User: The target is a winged helix-turn-helix domain-containing protein from Gemmiger.

Target sequence: MLPTQTECPLQYADIELWPDGRTLQHGVPVALSPTERALLAAFILQAGRALSRRQLLAQVWGVAGGLRTRTVDIHVNHLRRKLGPGLRLVTVFGVGYRLEREG

Starting nanobody, numbered sequentially along the chain: QVQLQESGGGLVQPGGSLRLSCAASGSISRFLYIGWYRQAPGKQREQVATILNNDREIYADSVKGRFTISRDNAKNTVYLQMNSLKPEDTAVYYCNAFFYSGSGGVAFSWGQGTQVTVSS

All structures and binding outcomes here are computed, and none has been tested by experiment.

What does the binder substitution Leu52→Asn do?

Model: Leu52, in CDR2, rests against the target's Gln59. With asparagine, the design is predicted to bind much worse and has no reliable docked position. A small polar side chain probably cannot replace leucine's nonpolar surface. The starting design remains the reference, the best so far, on which the next design is built.

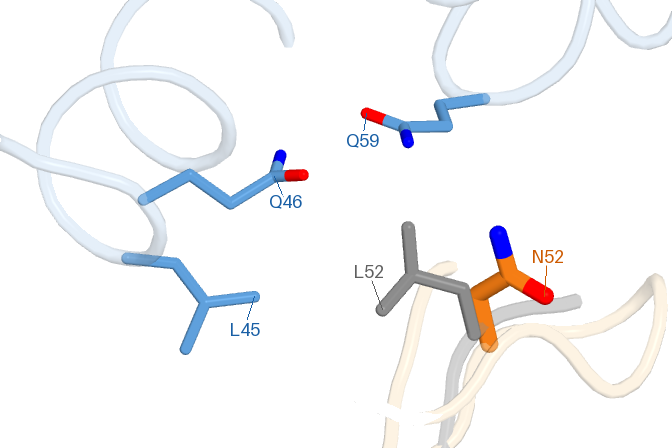
Leu52→Asn overlaid on the earlier pose, with the old side chain gray, the new one orange and target residues Leu45, Gln46 and Gln59 blue. Each close-up shows one of several predicted models, with close polar atoms joined by dashes; a bond that most other predictions lack is treated as absent in the text.

User: What about Asn54→Asp in the same loop?

Model: Asn54 only grazes the target's Ala58 and Gln59. This design is predicted to bind much better and becomes the reference. Asp54 lies against Gln59 and hydrogen-bonds to it, while the binder's Arg45 and Trp110 gain contacts with target Gln5 and Thr6, respectively. The carboxylate is plausibly a better acceptor for the glutamine's amide.

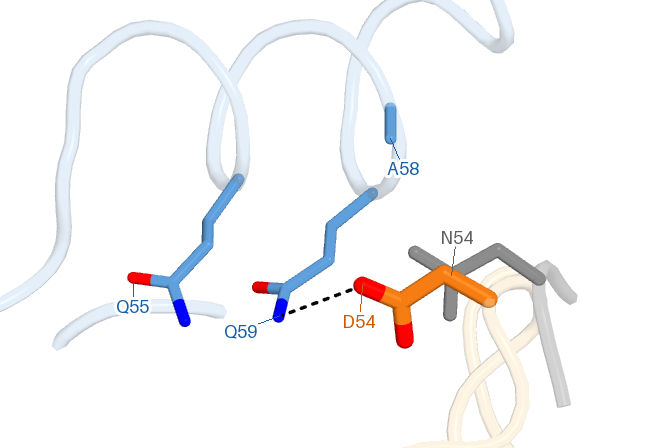
Asn54→Asp beside target residues Gln55, Ala58 and Gln59.

User: With Asp54 in place, how does Tyr100→Asn fare?

Model: Tyr100, in CDR3, hydrogen-bonds to the backbone of target Val60. The design is predicted to bind worse, so tyrosine stays. Asn100 makes no lasting contact, and binder Leu32 loses target Ala38, though some contacts form elsewhere. Asparagine can donate a hydrogen bond but is probably too short to reach.

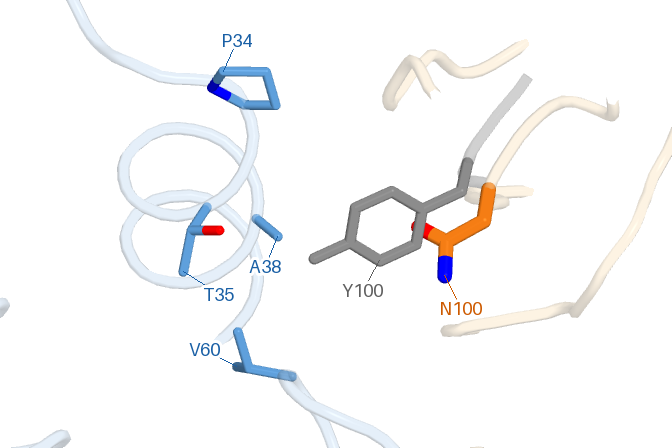
Tyr100→Asn with target residues Pro34, Ala38 and Val60.

User: And Asn53→His?

Model: Asn53, in CDR2, sits against target Gln59 and hydrogen-bonds to its backbone. Histidine there is predicted to bind much worse, and the reference is unchanged. The binder cannot be placed with confidence, so it is only an inference that the ring is too bulky or misaligns the hydrogen bond.

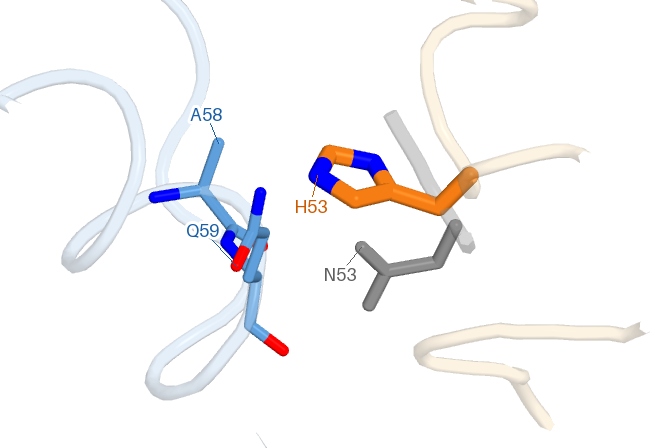
Asn53→His next to target residues Ala58 and Gln59.

User: What happens with Asn53→Thr?

Model: The same packing and backbone bond with target Gln59 are at stake. This design is predicted to bind worse and is set aside. Thr53 merely brushes Ala58 and Gln59, and binder Arg45 loses its bond to target Gln5. Threonine seems to fit, but its hydroxyl may fall short of the backbone.

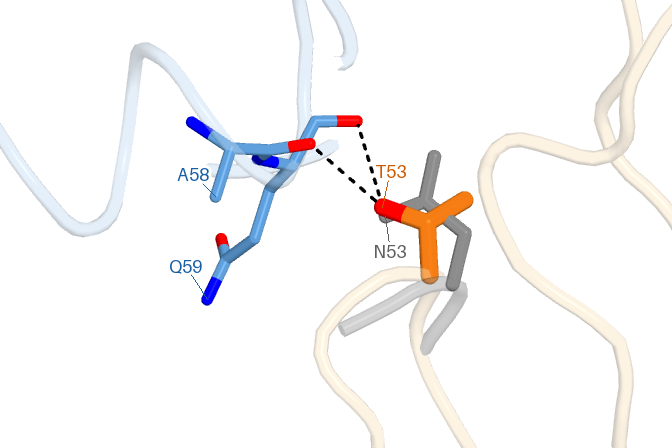
Asn53→Thr with target residues Ala58 and Gln59.

User: How about Phe108→Arg?

Model: Phe108, in CDR3, nestles against the target's Leu10, Leu17, Trp18 and Pro19. With arginine, the nanobody is predicted to bind much worse, and no dependable arrangement emerges. That hydrophobic patch likely offers little to compensate for burying a charge. Phe108 stays.

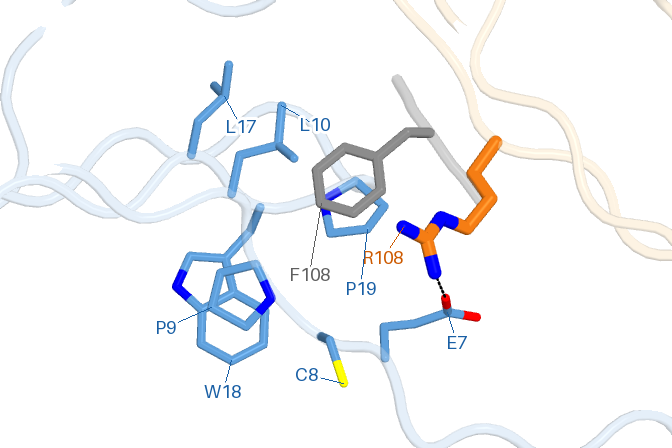
Phe108→Arg among target residues Leu10, Leu17, Trp18 and Pro19.

User: And Phe108→Gly?

Model: This removes the side chain covering that same patch. The design is predicted to bind much worse and is dropped. Gly108 forms a backbone-to-backbone hydrogen bond with target Pro19, and several contacts rearrange elsewhere, but apparently none of this repays the loss of the ring's hydrophobic packing.

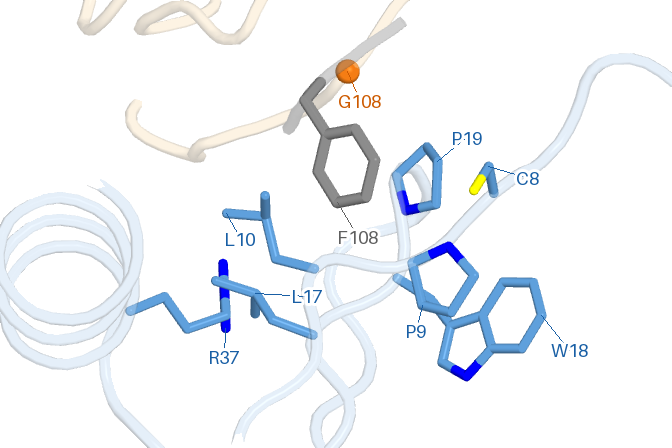
Phe108→Gly facing target residues Leu10, Leu17, Trp18 and Pro19.

User: What does Phe98→Asn do?

Model: Phe98, also in CDR3, touches the target's Leu10, Arg37 and Ala41. The asparagine design is predicted to bind much worse, leaving the reference as it is. Its placement is uncertain, but a small amide would likely leave a gap where the ring meets nonpolar surface.

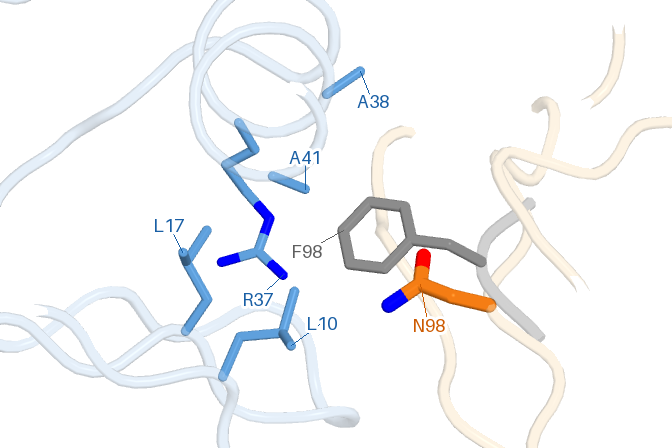
Phe98→Asn near target residues Leu10, Arg37 and Ala41.

User: How does Tyr33→Ile compare with the reference?

Model: Tyr33, in CDR1, leans on target Leu45. With isoleucine, the design is predicted to bind much worse and is not kept. Ile33 still touches Leu45, yet the binder shifts, and its Leu32, Tyr37 and Arg45 lose contacts with target Ala38, Leu10 and Gln5, respectively. A flat ring may seat the binder in a way a branched side chain cannot.

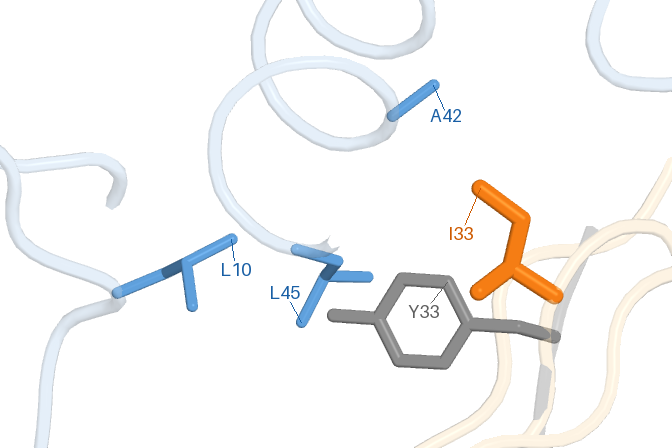
Tyr33→Ile with target residues Leu10, Ala42 and Leu45.

User: What about Phe98→Thr?

Model: This replaces the ring lying against target Leu10, Arg37 and Ala41. The result is predicted to bind much worse, with no well-defined complex. Despite its methyl group, threonine is probably too small and polar for the space. Phe98 remains.

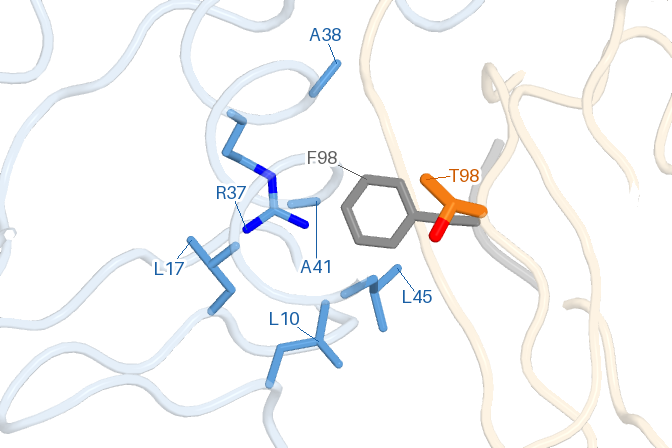
Phe98→Thr beside target residues Leu10, Arg37 and Ala41.

User: And Ile58→Phe together with Phe98→Asp?

Model: Ile58, in CDR2, contacts target Gln46 and Arg49, while Phe98 meets Leu10, Arg37 and Ala41. The design carrying both substitutions is predicted to bind much worse, cannot be docked reliably and is discarded. A charge at position 98 is a plausible cause, given the other polar replacements there, but the two effects cannot be separated.

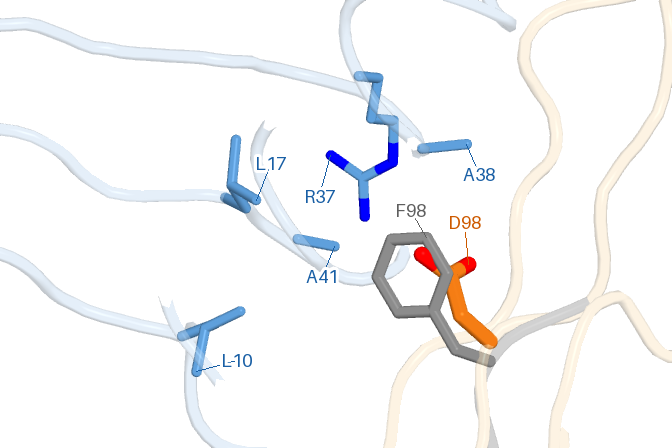
Phe98→Asp with target residues Leu10, Arg37 and Ala41.

User: What comes of Asn53→Tyr?

Model: Asn53 holds target Gln59 through packing and a bond to its backbone. The tyrosine design is predicted to bind much worse, so the reference stands. As with histidine, no trustworthy pose emerges, which suggests that this spot has little tolerance for rings.

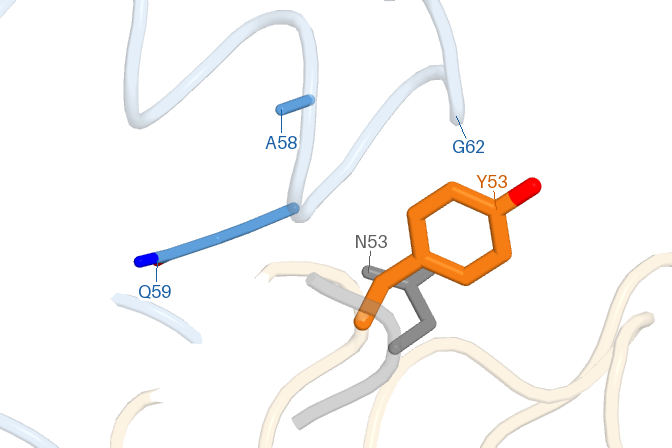
Asn53→Tyr near target residues Ala58, Gln59 and Gly62.

User: And Asn53→Val?

Model: The same Gln59 contacts are involved. With valine, the binder is predicted to bind worse, and Asn53 is retained. Val53 still touches Gln59, but its side chain cannot hydrogen-bond. Like threonine, it costs less than a ring, so both compact size and the amide's bond appear to matter.

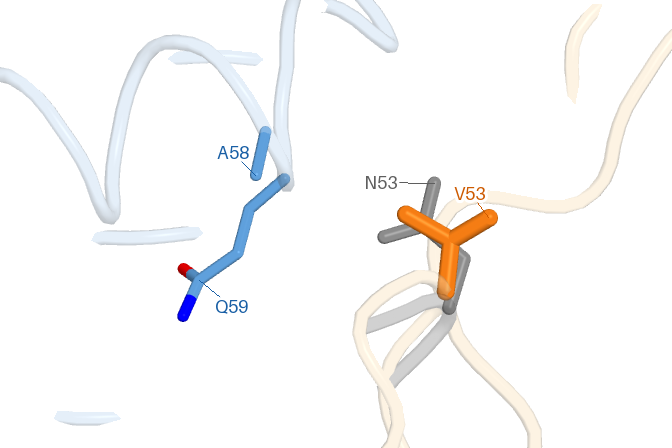
Asn53→Val beside target residues Ala58 and Gln59.

User: How does Leu52→Phe fare?

Model: Leu52 rests on target Gln59. This design is predicted to bind better and becomes the reference, carrying Phe52 and Asp54. Phe52 keeps Gln59 and also reaches target Leu45 and Gln46. Elsewhere, binder Leu32 gains Gln59, Tyr37 and Phe98 lose target Leu10, and Val106 trades its hydrogen bond to target Arg37 for packing. A broader nonpolar surface probably fills the space better, consistent with asparagine's poor showing here.

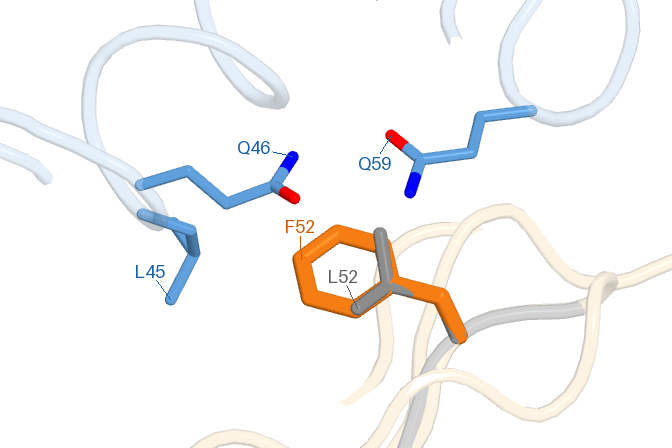
Leu52→Phe with target residues Leu45, Gln46 and Gln59.

User: What does Phe108→Gln do on that background?

Model: Phe108 still covers target Leu10, Leu17, Trp18 and Pro19. The glutamine design is predicted to bind much worse and lacks a convincing docked position, so it is dropped. Neutral polar, charged and absent side chains all fare badly, which points to a need for hydrophobic bulk.

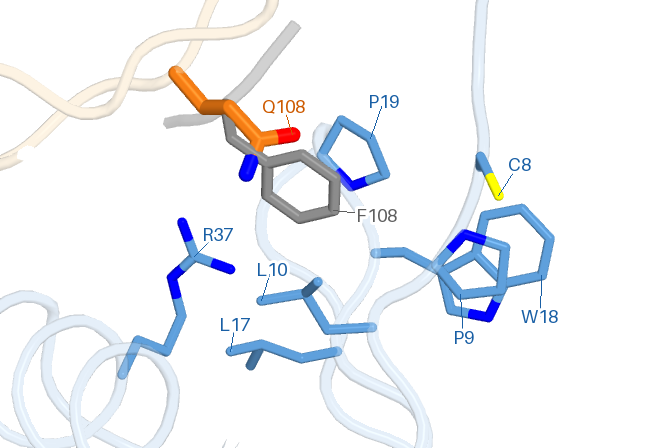
Phe108→Gln among target residues Leu10, Leu17, Trp18 and Pro19.

User: What about Arg56→Thr with Val106→Ala?

Model: Arg56, in CDR2, skims target Gln55 and Gln59, and Val106, in CDR3, lies against target Pro34 and Arg37. The design is predicted to bind better, and both substitutions enter the reference. Thr56 makes only glancing contacts, while Ala106 keeps Pro34 and regains the hydrogen bond from its backbone to Arg37. Binder Thr50, Phe52 and Phe108 pick up target Leu45, Ala42 and Pro9, respectively. Removing arginine may ease repulsion from target Arg49, which is close to it in the starting design, and alanine may let CDR3 settle, but neither can be credited alone.

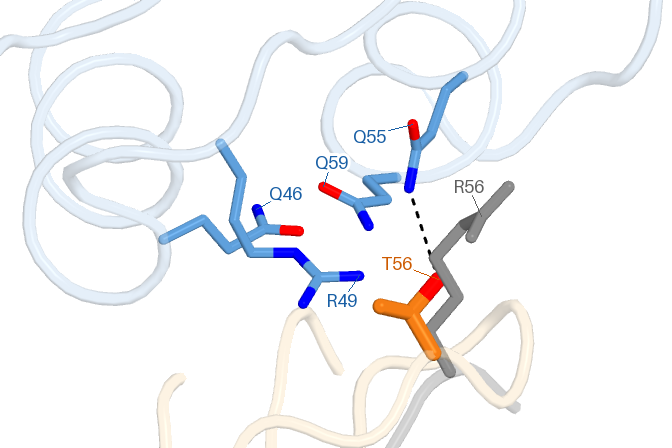
Arg56→Thr near target residues Gln46, Arg49, Gln55 and Gln59.

User: And Asp54→Ser?

Model: Asp54 touches and hydrogen-bonds to target Gln59. With serine, the design is predicted to bind worse, so aspartate stays. Ser54 contacts target Ala58 instead, and binder Leu32 and Gln47 lose contacts too. Neither serine nor the original asparagine makes the Gln59 bond, which supports a role for the carboxylate.

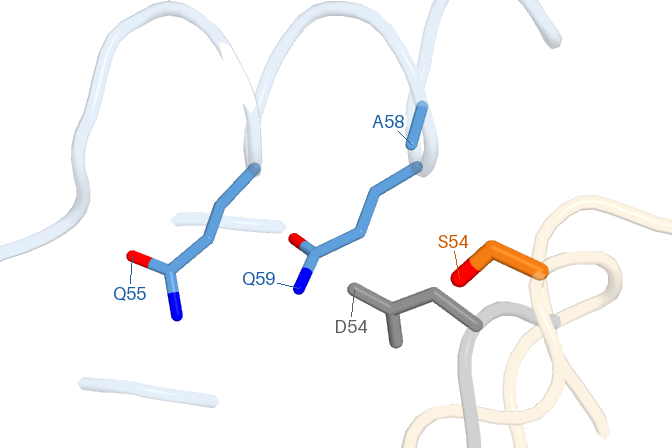
Asp54→Ser beside target residues Gln55, Ala58 and Gln59.

User: How do Arg30→Ile and Tyr33→His do together?

Model: In CDR1, Arg30 lightly brushes target Trp61 and Gly62, and Tyr33 rests on target Leu45. This design is predicted to bind about as well as the reference, which stays unchanged. Ile30 has no stable contact, and His33 keeps Leu45. Binder Leu32 loses much of its packing, while Asn53 and Tyr100 gain contacts. Histidine may supply the flat ring that isoleucine lacks at position 33, though the two substitutions could also offset each other.

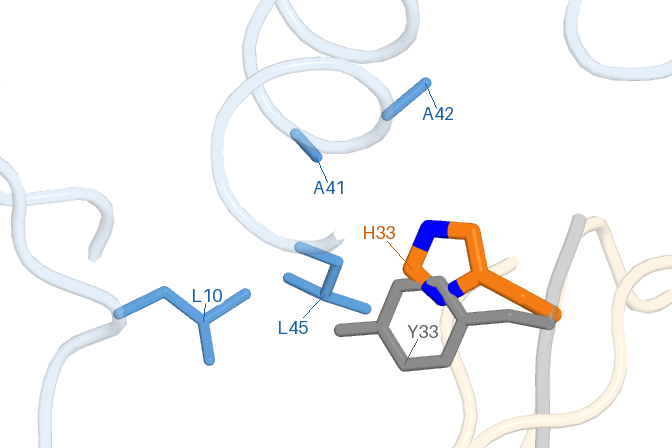
Tyr33→His with target residues Leu10, Ala41, Ala42 and Leu45.

User: What happens with Leu32→Lys?

Model: Leu32, in CDR1, is tucked against the target's Ala38, Ala42, Gln59 and Val60. The lysine design is predicted to bind worse and is not adopted. Lys32 hydrogen-bonds to the Val60 backbone but gives up that packing, and binder Thr50 and Tyr100 lose contacts with target Leu45 and Ala38. New hydrogen bonds, here and elsewhere, apparently do not make up for placing a charge on a mostly nonpolar surface.

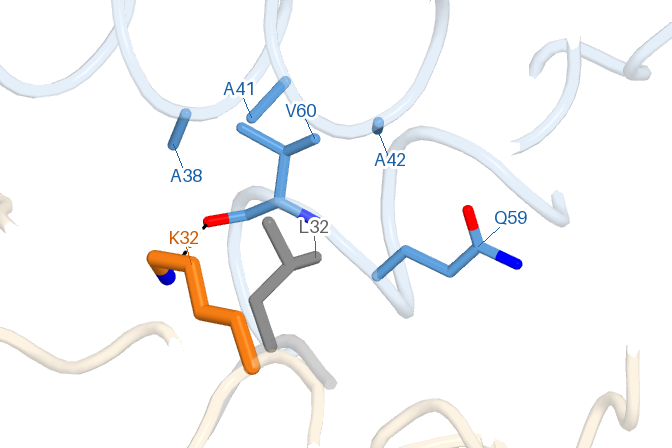
Leu32→Lys among target residues Ala38, Ala42, Gln59 and Val60.

User: Which design is best overall?

Model: It carries Leu52→Phe, Asn54→Asp, Arg56→Thr and Val106→Ala. It is predicted to bind much better than the starting nanobody, and its interface is modeled with confidence.

Final sequence: QVQLQESGGGLVQPGGSLRLSCAASGSISRFLYIGWYRQAPGKQREQVATIFNDDTEIYADSVKGRFTISRDNAKNTVYLQMNSLKPEDTAVYYCNAFFYSGSGGAAFSWGQGTQVTVSS

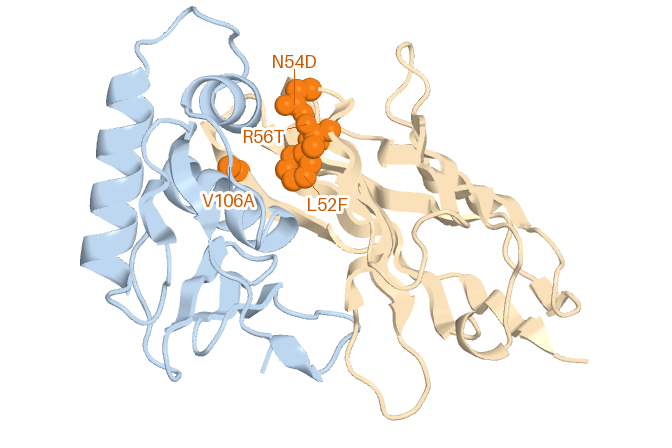
The whole final complex, with the target pale blue, the binder pale orange and the side chains that differ from the start as orange spheres.

User: What does this target want from a binder?

Model: The predictions favor hydrophobic anchors bordered by well-placed hydrogen bonds. In CDR3, they favor Phe108 on the target patch of Pro9, Leu10, Leu17, Trp18 and Pro19, Phe98 against the helix bearing Arg37, Ala38 and Ala41, and Tyr100 reaching the Val60 backbone. In CDR1, they favor nonpolar Leu32 and probably a flat ring at position 33, against target Leu45.

CDR2 gathers around target Gln59, ideally with an aromatic ring at 52, asparagine at 53 to bond to the backbone, and aspartate at 54 to bond to the side chain. Thr56 and Ala106 are favored as a pair.

The predictions argue against small or polar replacements for the phenylalanines at 98 and 108, asparagine at 52, rings at 53 and isoleucine at 33. Lysine at 32 and substitutions that give up the hydrogen bonds at 53, 54 or 100 carry smaller but clear predicted costs.